# Shaping a nanobody interface against an SRPBCC domain protein

The target was an SRPBCC domain-containing protein from Actinomycetes, and the sequence studied may represent a single domain of it.

Target sequence: MSSEITVDRTDPNNSVLLLRRSLPYSATLVWQTITDPEELVHWFPCRLEYEPREGGRIAFLFEGEEAEYSRVTEFNPPRVFAFDWSGEHLRWTVEPDGDRSVLYLSNTILDLEWMPRIAAGWDTSVEALEAHLAGEPFDHDPSDDEAKATHYRDVLG

Starting nanobody sequence: QVQLQESGGGLVQAGGSLRLSCAASGRISSSYAMGWFRQAPGKEREFVAAVAPSFGMIYNADSVKGRFTISRDNAKNTVSLQMNSLKPEDTAVYYCAAFKFSNATREEDNYWGQGTQVTVSS

This is the structural model for those sequences.
């Protein structure tokens, strides 16, 4: 299944990218996948280490490089994990849907020109998440990256 | 603190090729993309191509798609731009950059090289 991505522009100073993905996995499993640092490494853009509470410190780590630091803004298991990153706010939500679940992301957007590529990035990350849950390797082919971004420029625009 | 240094610019005839290279002198946060922007005289700086830090996602501006190929060597902390089928409209100063997508057009907290001139004669 593909992600549904939209944008809320009702506040011109606070545009918000919204992602929704229906997943054939329980909310419990998806919650573990988006919050456990050992699960996150398979799909999130970098490693995370964090204090799982409102106001907790969060570190964004790539192999062999210095960490960036920010704050956890919300940690309400088993539903909500939110934090600040690079001046934007990310809020992940998991909702049960019987034995399935729905994953949500809201991402405040500072740079509207680049929003379609941000959308393409999250689309790709969630594809990696679903491949991980299916026990399949994720072999990204960069030849389609700009086409995916162009799609979102047309759809979100 | 971090210095980006471009090389490989020059004068070339239309239809020709050039390869730009960029090396970083120090540590760049892993959340930064690396890539290229360009600025022609009297015009605003515009995006050319970039490699994202995760998944190796590659983006190109429409004006260079199919003609320019970006690559990144993470071990050497370098990024290169192979420019083929050059046109007079590609004439510009090319800047290597390390930047975040959340801040690409605002230019705050990004790293920029000094620029290298590419001139494409008709």

The site combined nonpolar surfaces with many acidic side chains. The nanobody's first complementarity-determining region (CDR1) lay against target F62, E65, E66 and E68. CDR2 reached from target P45 across the helical surface around G121 to D145, while CDR3 met target S86, D111 and W114. All structures were computer-generated, and effects on binding were predicted by evaluating those models rather than measured. Each variant was built on the running best, initially the starting nanobody, and compared with it.

## CDR1 and the neighbouring loops

The first variant combined S31->D with F101->L and was predicted to impair binding greatly. Binder S31 had hydrogen-bonded to target E68, and binder F101 had rested against target W114, R117 and I118. No reliable complex emerged. Aspartate may have repelled E68, and leucine may have covered the helix less fully, but the effects could not be separated.

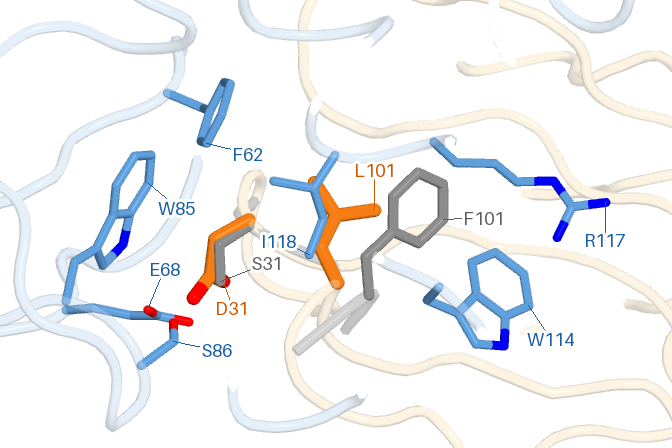
F101->L and S31->D are overlaid on the earlier pose near target F62, E68, W114, R117 and I118, with old side chains gray, new ones orange and target residues blue. Dashes in these pictures mark polar contacts in a single prediction; the text counts only contacts that most of the models share.

With S54->E and S102->Y, predicted binding was sharply reduced. Binder S54 had touched target P45, while binder S102 had hydrogen-bonded to the backbone of target S86 and lain against E88. The variant could not be placed with confidence, so crowding by one or both larger side chains was only a possible cause.

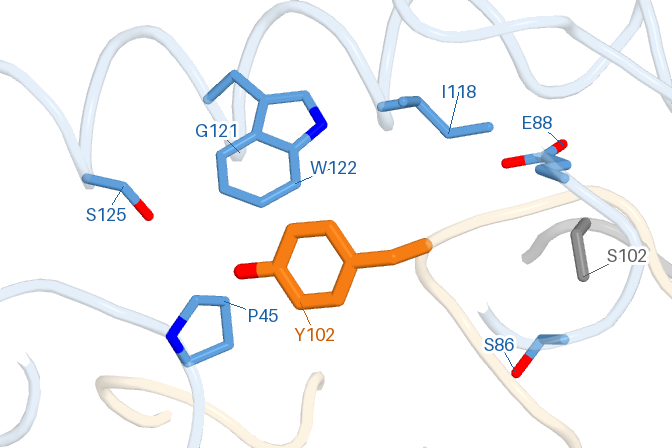
S102->Y is superimposed on the earlier pose, with target residues including S86, E88 and I118.

P53->L alone scored far below the running best. Binder P53 had contacted target F62, and the leucine variant had no dependable binding geometry. Since proline restricts the backbone, its removal may have unsettled CDR2 in this sequence context.

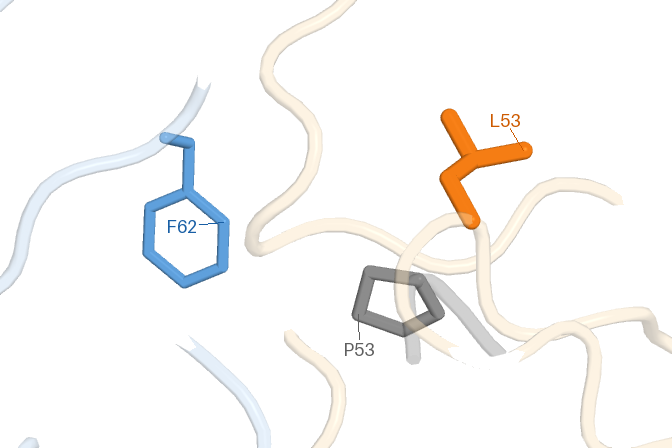
P53->L is shown beside target F62.

The pair R27->Y and S31->N was predicted to weaken binding. Binder R27 had formed a salt bridge with target E66, whereas the tyrosine lay against target G64 and E65 and hydrogen-bonded to the latter. Binder N31 preserved the serine's contacts with target F62 and E68. The lost charge pairing was a plausible cause, although neither substitution was tested alone.

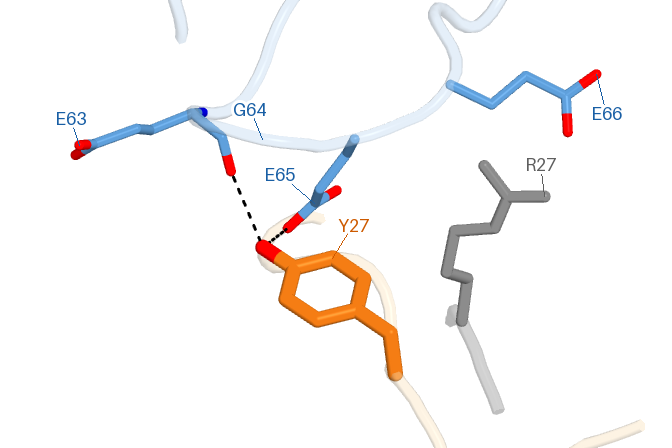
R27->Y is shown with target E63, G64, E65 and E66.

## CDR2 and the surface around target P45

The variant carrying P53->G and I58->P was expected to be a much weaker binder. Binder P53 had met target F62, while binder I58 had touched target P142 and made a backbone hydrogen bond to D145. No trustworthy pose was obtained. Glycine adds flexibility, and proline constrains the backbone and removes its amide hydrogen, so either could have distorted CDR2.

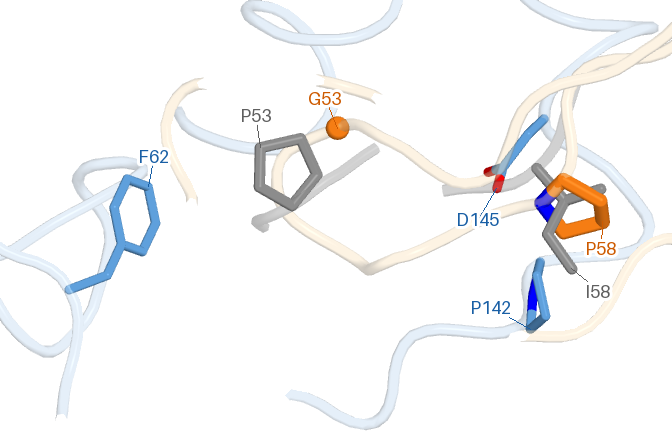
I58->P and P53->G are overlaid on the earlier pose near target F62, P142 and D145.

S54->P was predicted to strengthen binding and was carried forward in the running best. The proline kept the contact with target P45 and also reached G121. Hydrogen bonds appeared elsewhere, between binder S29 and target E65 and between the backbone of binder F55 and target H140. The compact ring probably suited the helix surface left open by glycine, and may also have steadied the loop.

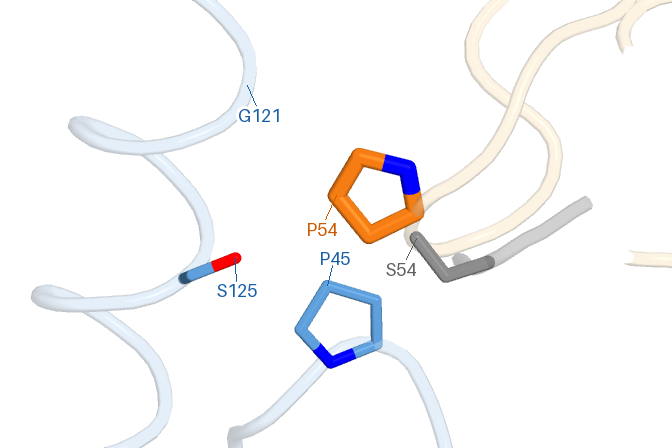
S54->P is shown with target P45, G121 and S125.

Combining S31->G with P54->Q reduced predicted binding. Binder G31 lost the hydrogen bond to target E68 and only grazed F62, while binder Q54 retained target P45 but not G121. Hydrogen bonds from binder S30, F55 and K100 also disappeared, suggesting a loosening that spread across the loops.

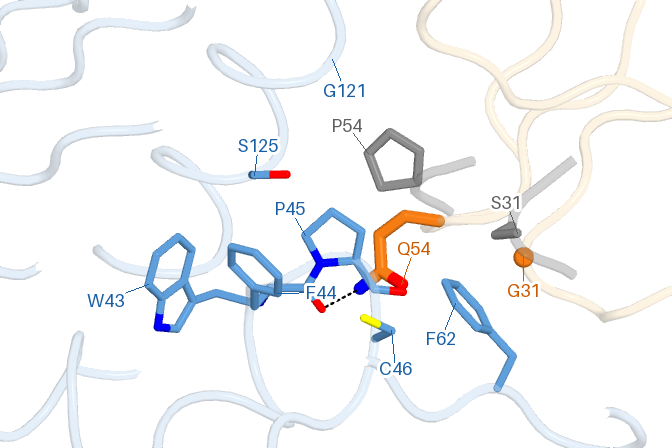
P54->Q and S31->G are shown among target residues including P45, F62 and G121.

S30->A together with P54->A scored far below the running best. Binder A30 still touched target F62 but lacked the serine's hydrogen bonds to E65, and binder A54 no longer reached target G121. Neighbouring contacts shifted too: binder S29 lost its bond to target E65, and binder F55 exchanged target T124 for W43. New contacts from CDR3 apparently did not compensate.

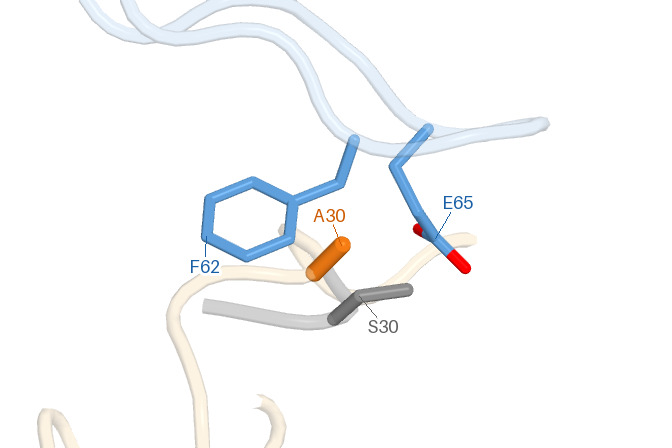
S30->A is shown beside target F62 and E65.

P54->S and K100->L were together predicted to weaken binding substantially. The reversion removed the proline against target P45 and G121, and leucine could not reproduce binder K100's salt bridge to target E68 or its hydrogen bond to S86. No credible pose remained. Because this variant differed from the starting nanobody only at position 100, the lysine's polar contacts probably mattered.

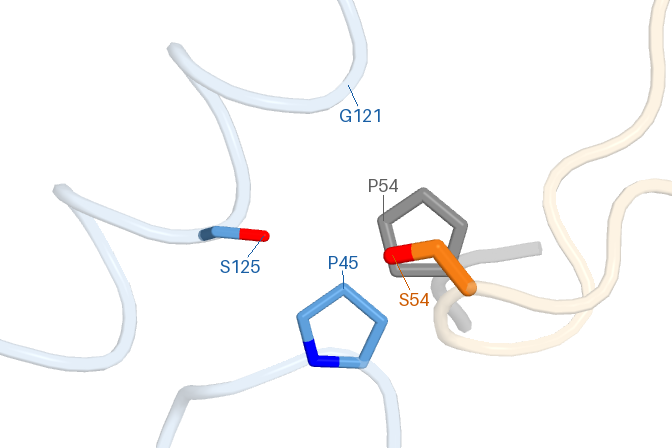
P54->S is shown with target P45, G121 and S125.

## The aromatic side chains of CDR2

Y59->Q alone greatly reduced predicted binding. Binder Y59 had lain against target W114, R117, D145, E146 and A149 and hydrogen-bonded to the R117 backbone. The glutamine variant could not be positioned reliably. Although glutamine can form hydrogen bonds, it presumably lacked the reach and broad surface needed to span these helices.

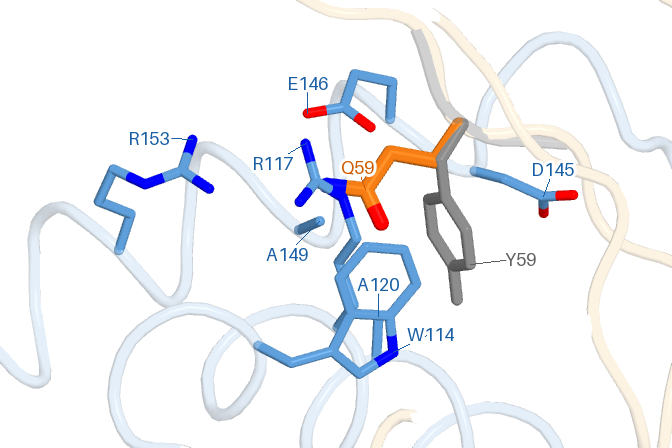
Y59->Q is overlaid on the earlier pose among target residues including W114, R117, D145, E146 and A149.

A variant with P54->A and F55->Y was expected to bind much more weakly. Binder A54 again lost target G121. Binder Y55 kept the phenylalanine's packing against target T124, S125, A128, F138 and H140, and gained a hydrogen bond to the W43 backbone, but its own backbone bond to H140 was absent. These modest changes did not clearly explain so large a decline, nor could it be assigned to the tyrosine.

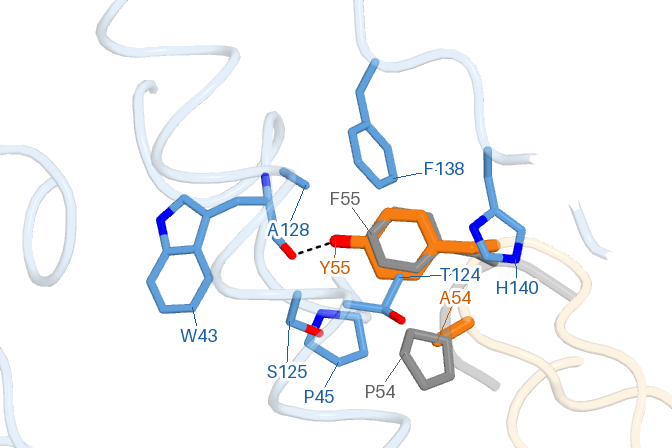
F55->Y and P54->A are shown with target residues including W43, P45, T124, F138 and H140.

R27->K with Y59->R was predicted to impair binding severely. In the running best, binder R27 had touched target E65 and binder Y59 had bridged the target helices. The new contacts could not be modelled confidently. Arginine at position 59 may have been repelled by target R117, and the result agreed with a need for the aromatic ring, although the lysine's share was unknown.

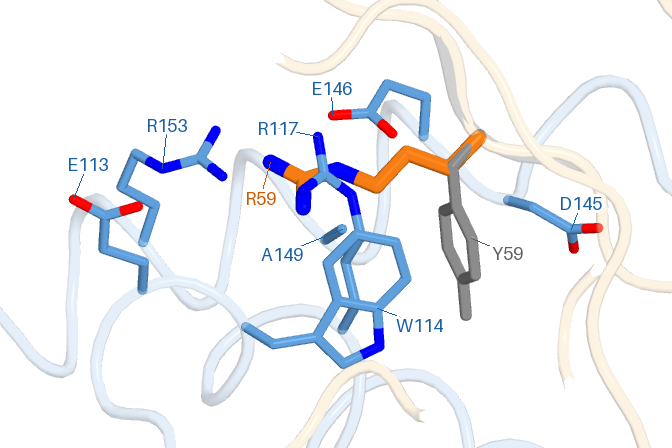
Y59->R is superimposed on the earlier pose near target residues including W114, R117, E146 and R153.

## CDR2 and CDR3 at the acidic margins

The combination of P53->L and K100->R improved predicted binding, and both substitutions joined P54 in the running best. Binder P53 had by then no persistent target contact, whereas leucine reached target P45 and F62. Binder R100 maintained the salt bridge to target E68 and the hydrogen bond to S86. The same leucine had scored far below the starting design when introduced alone, so context mattered. Binder P54 may now have supplied the rigidity that freed position 53 for nonpolar packing, or the arginine may have driven the gain.

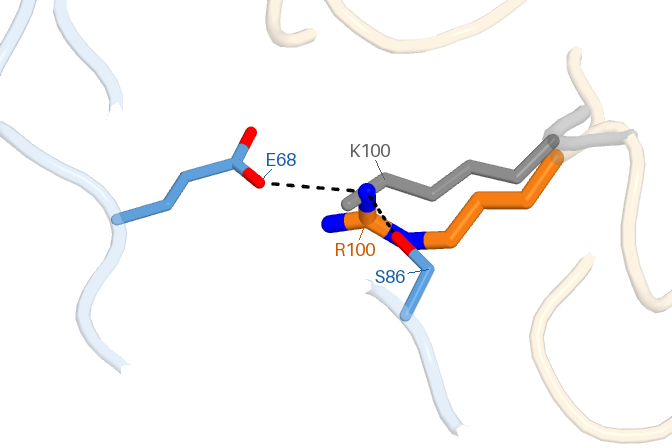
K100->R is shown with target E68 and S86.

I58->K and T105->S gave a variant expected to be a stronger binder, and both were retained. Binder K58 preserved the contact with target P142 and the backbone bond to D145, while bringing positive charge to an acidic region. Binder S105 kept the hydrogen bonds to target D111 and now hydrogen-bonded to E113, which threonine had only touched. Binder N60 and F101 also gained packing against target E146 and R117, respectively. Either substitution could have improved the polar match.

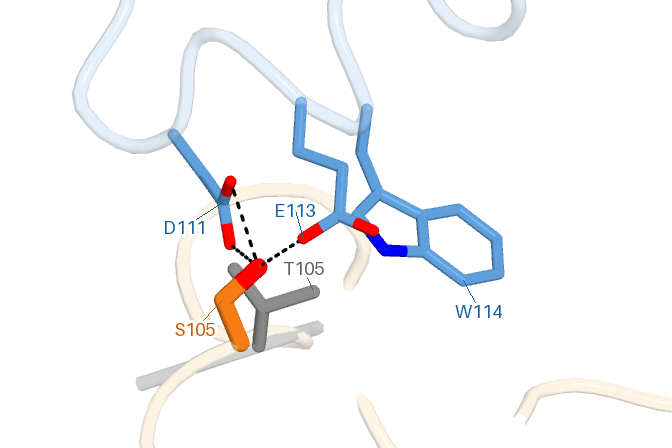
T105->S is shown with target D111, E113 and W114.

G56->Q scored below the running best and was not kept. Binder G56 had scarcely met target D145, and glutamine made only marginal contact with H140 and D145. Binder Y59 gained packing against target W114, but binder F101 lost target W114 and R117, and binder R27 lost target E65. Glycine may have allowed a loop conformation that seated the rest of the interface better.

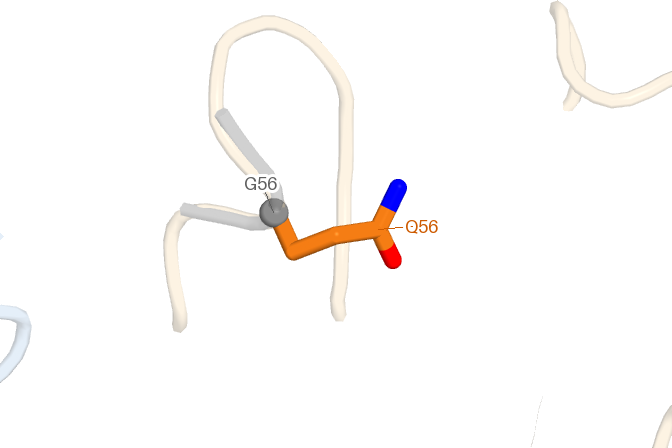
G56->Q is shown with no target residue near enough to be drawn.

## The assembled interface

The best design carried P53->L, S54->P, I58->K, K100->R and T105->S. It had a confidently modelled interface and was predicted to bind far more strongly than the starting nanobody.

Final nanobody sequence: QVQLQESGGGLVQAGGSLRLSCAASGRISSSYAMGWFRQAPGKEREFVAAVALPFGMKYNADSVKGRFTISRDNAKNTVSLQMNSLKPEDTAVYYCAAFRFSNASREEDNYWGQGTQVTVSS

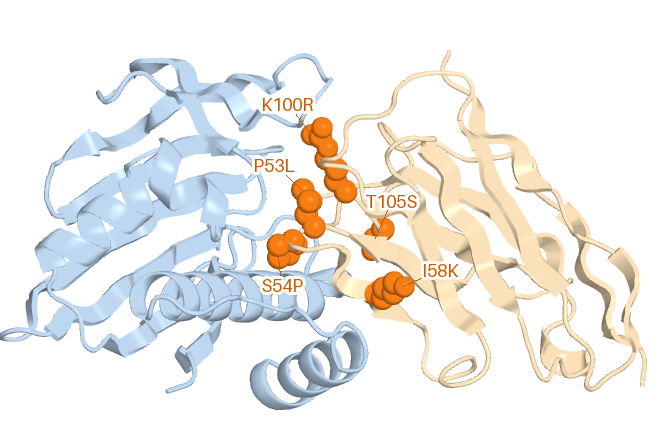
The whole final complex is shown with the target pale blue, the binder pale orange and side chains that differ from the start as orange spheres.

The predictions favored a nonpolar centre, with binder Y59 spanning the target helices, P54 against target P45 and G121, and L53 when accompanied by P54 and R100. Binder F55 and M57 covered the surface around target T124, while binder F37, F47, F99 and F101 gathered around target W114, although none of these was tested in isolation.

At the acidic margins, the models preferred hydrogen-bonding or positive side chains: serines at binder positions 30, 31, 102 and 105, and basic residues at 27, 58 and 100. Most of this evidence came from paired substitutions. The predictions argued against replacing binder Y59 or P54, enlarging G56, putting proline at 58, or removing the polar partners of target E65 and E68. Both variants that added an acidic side chain also fared poorly, though each carried another substitution.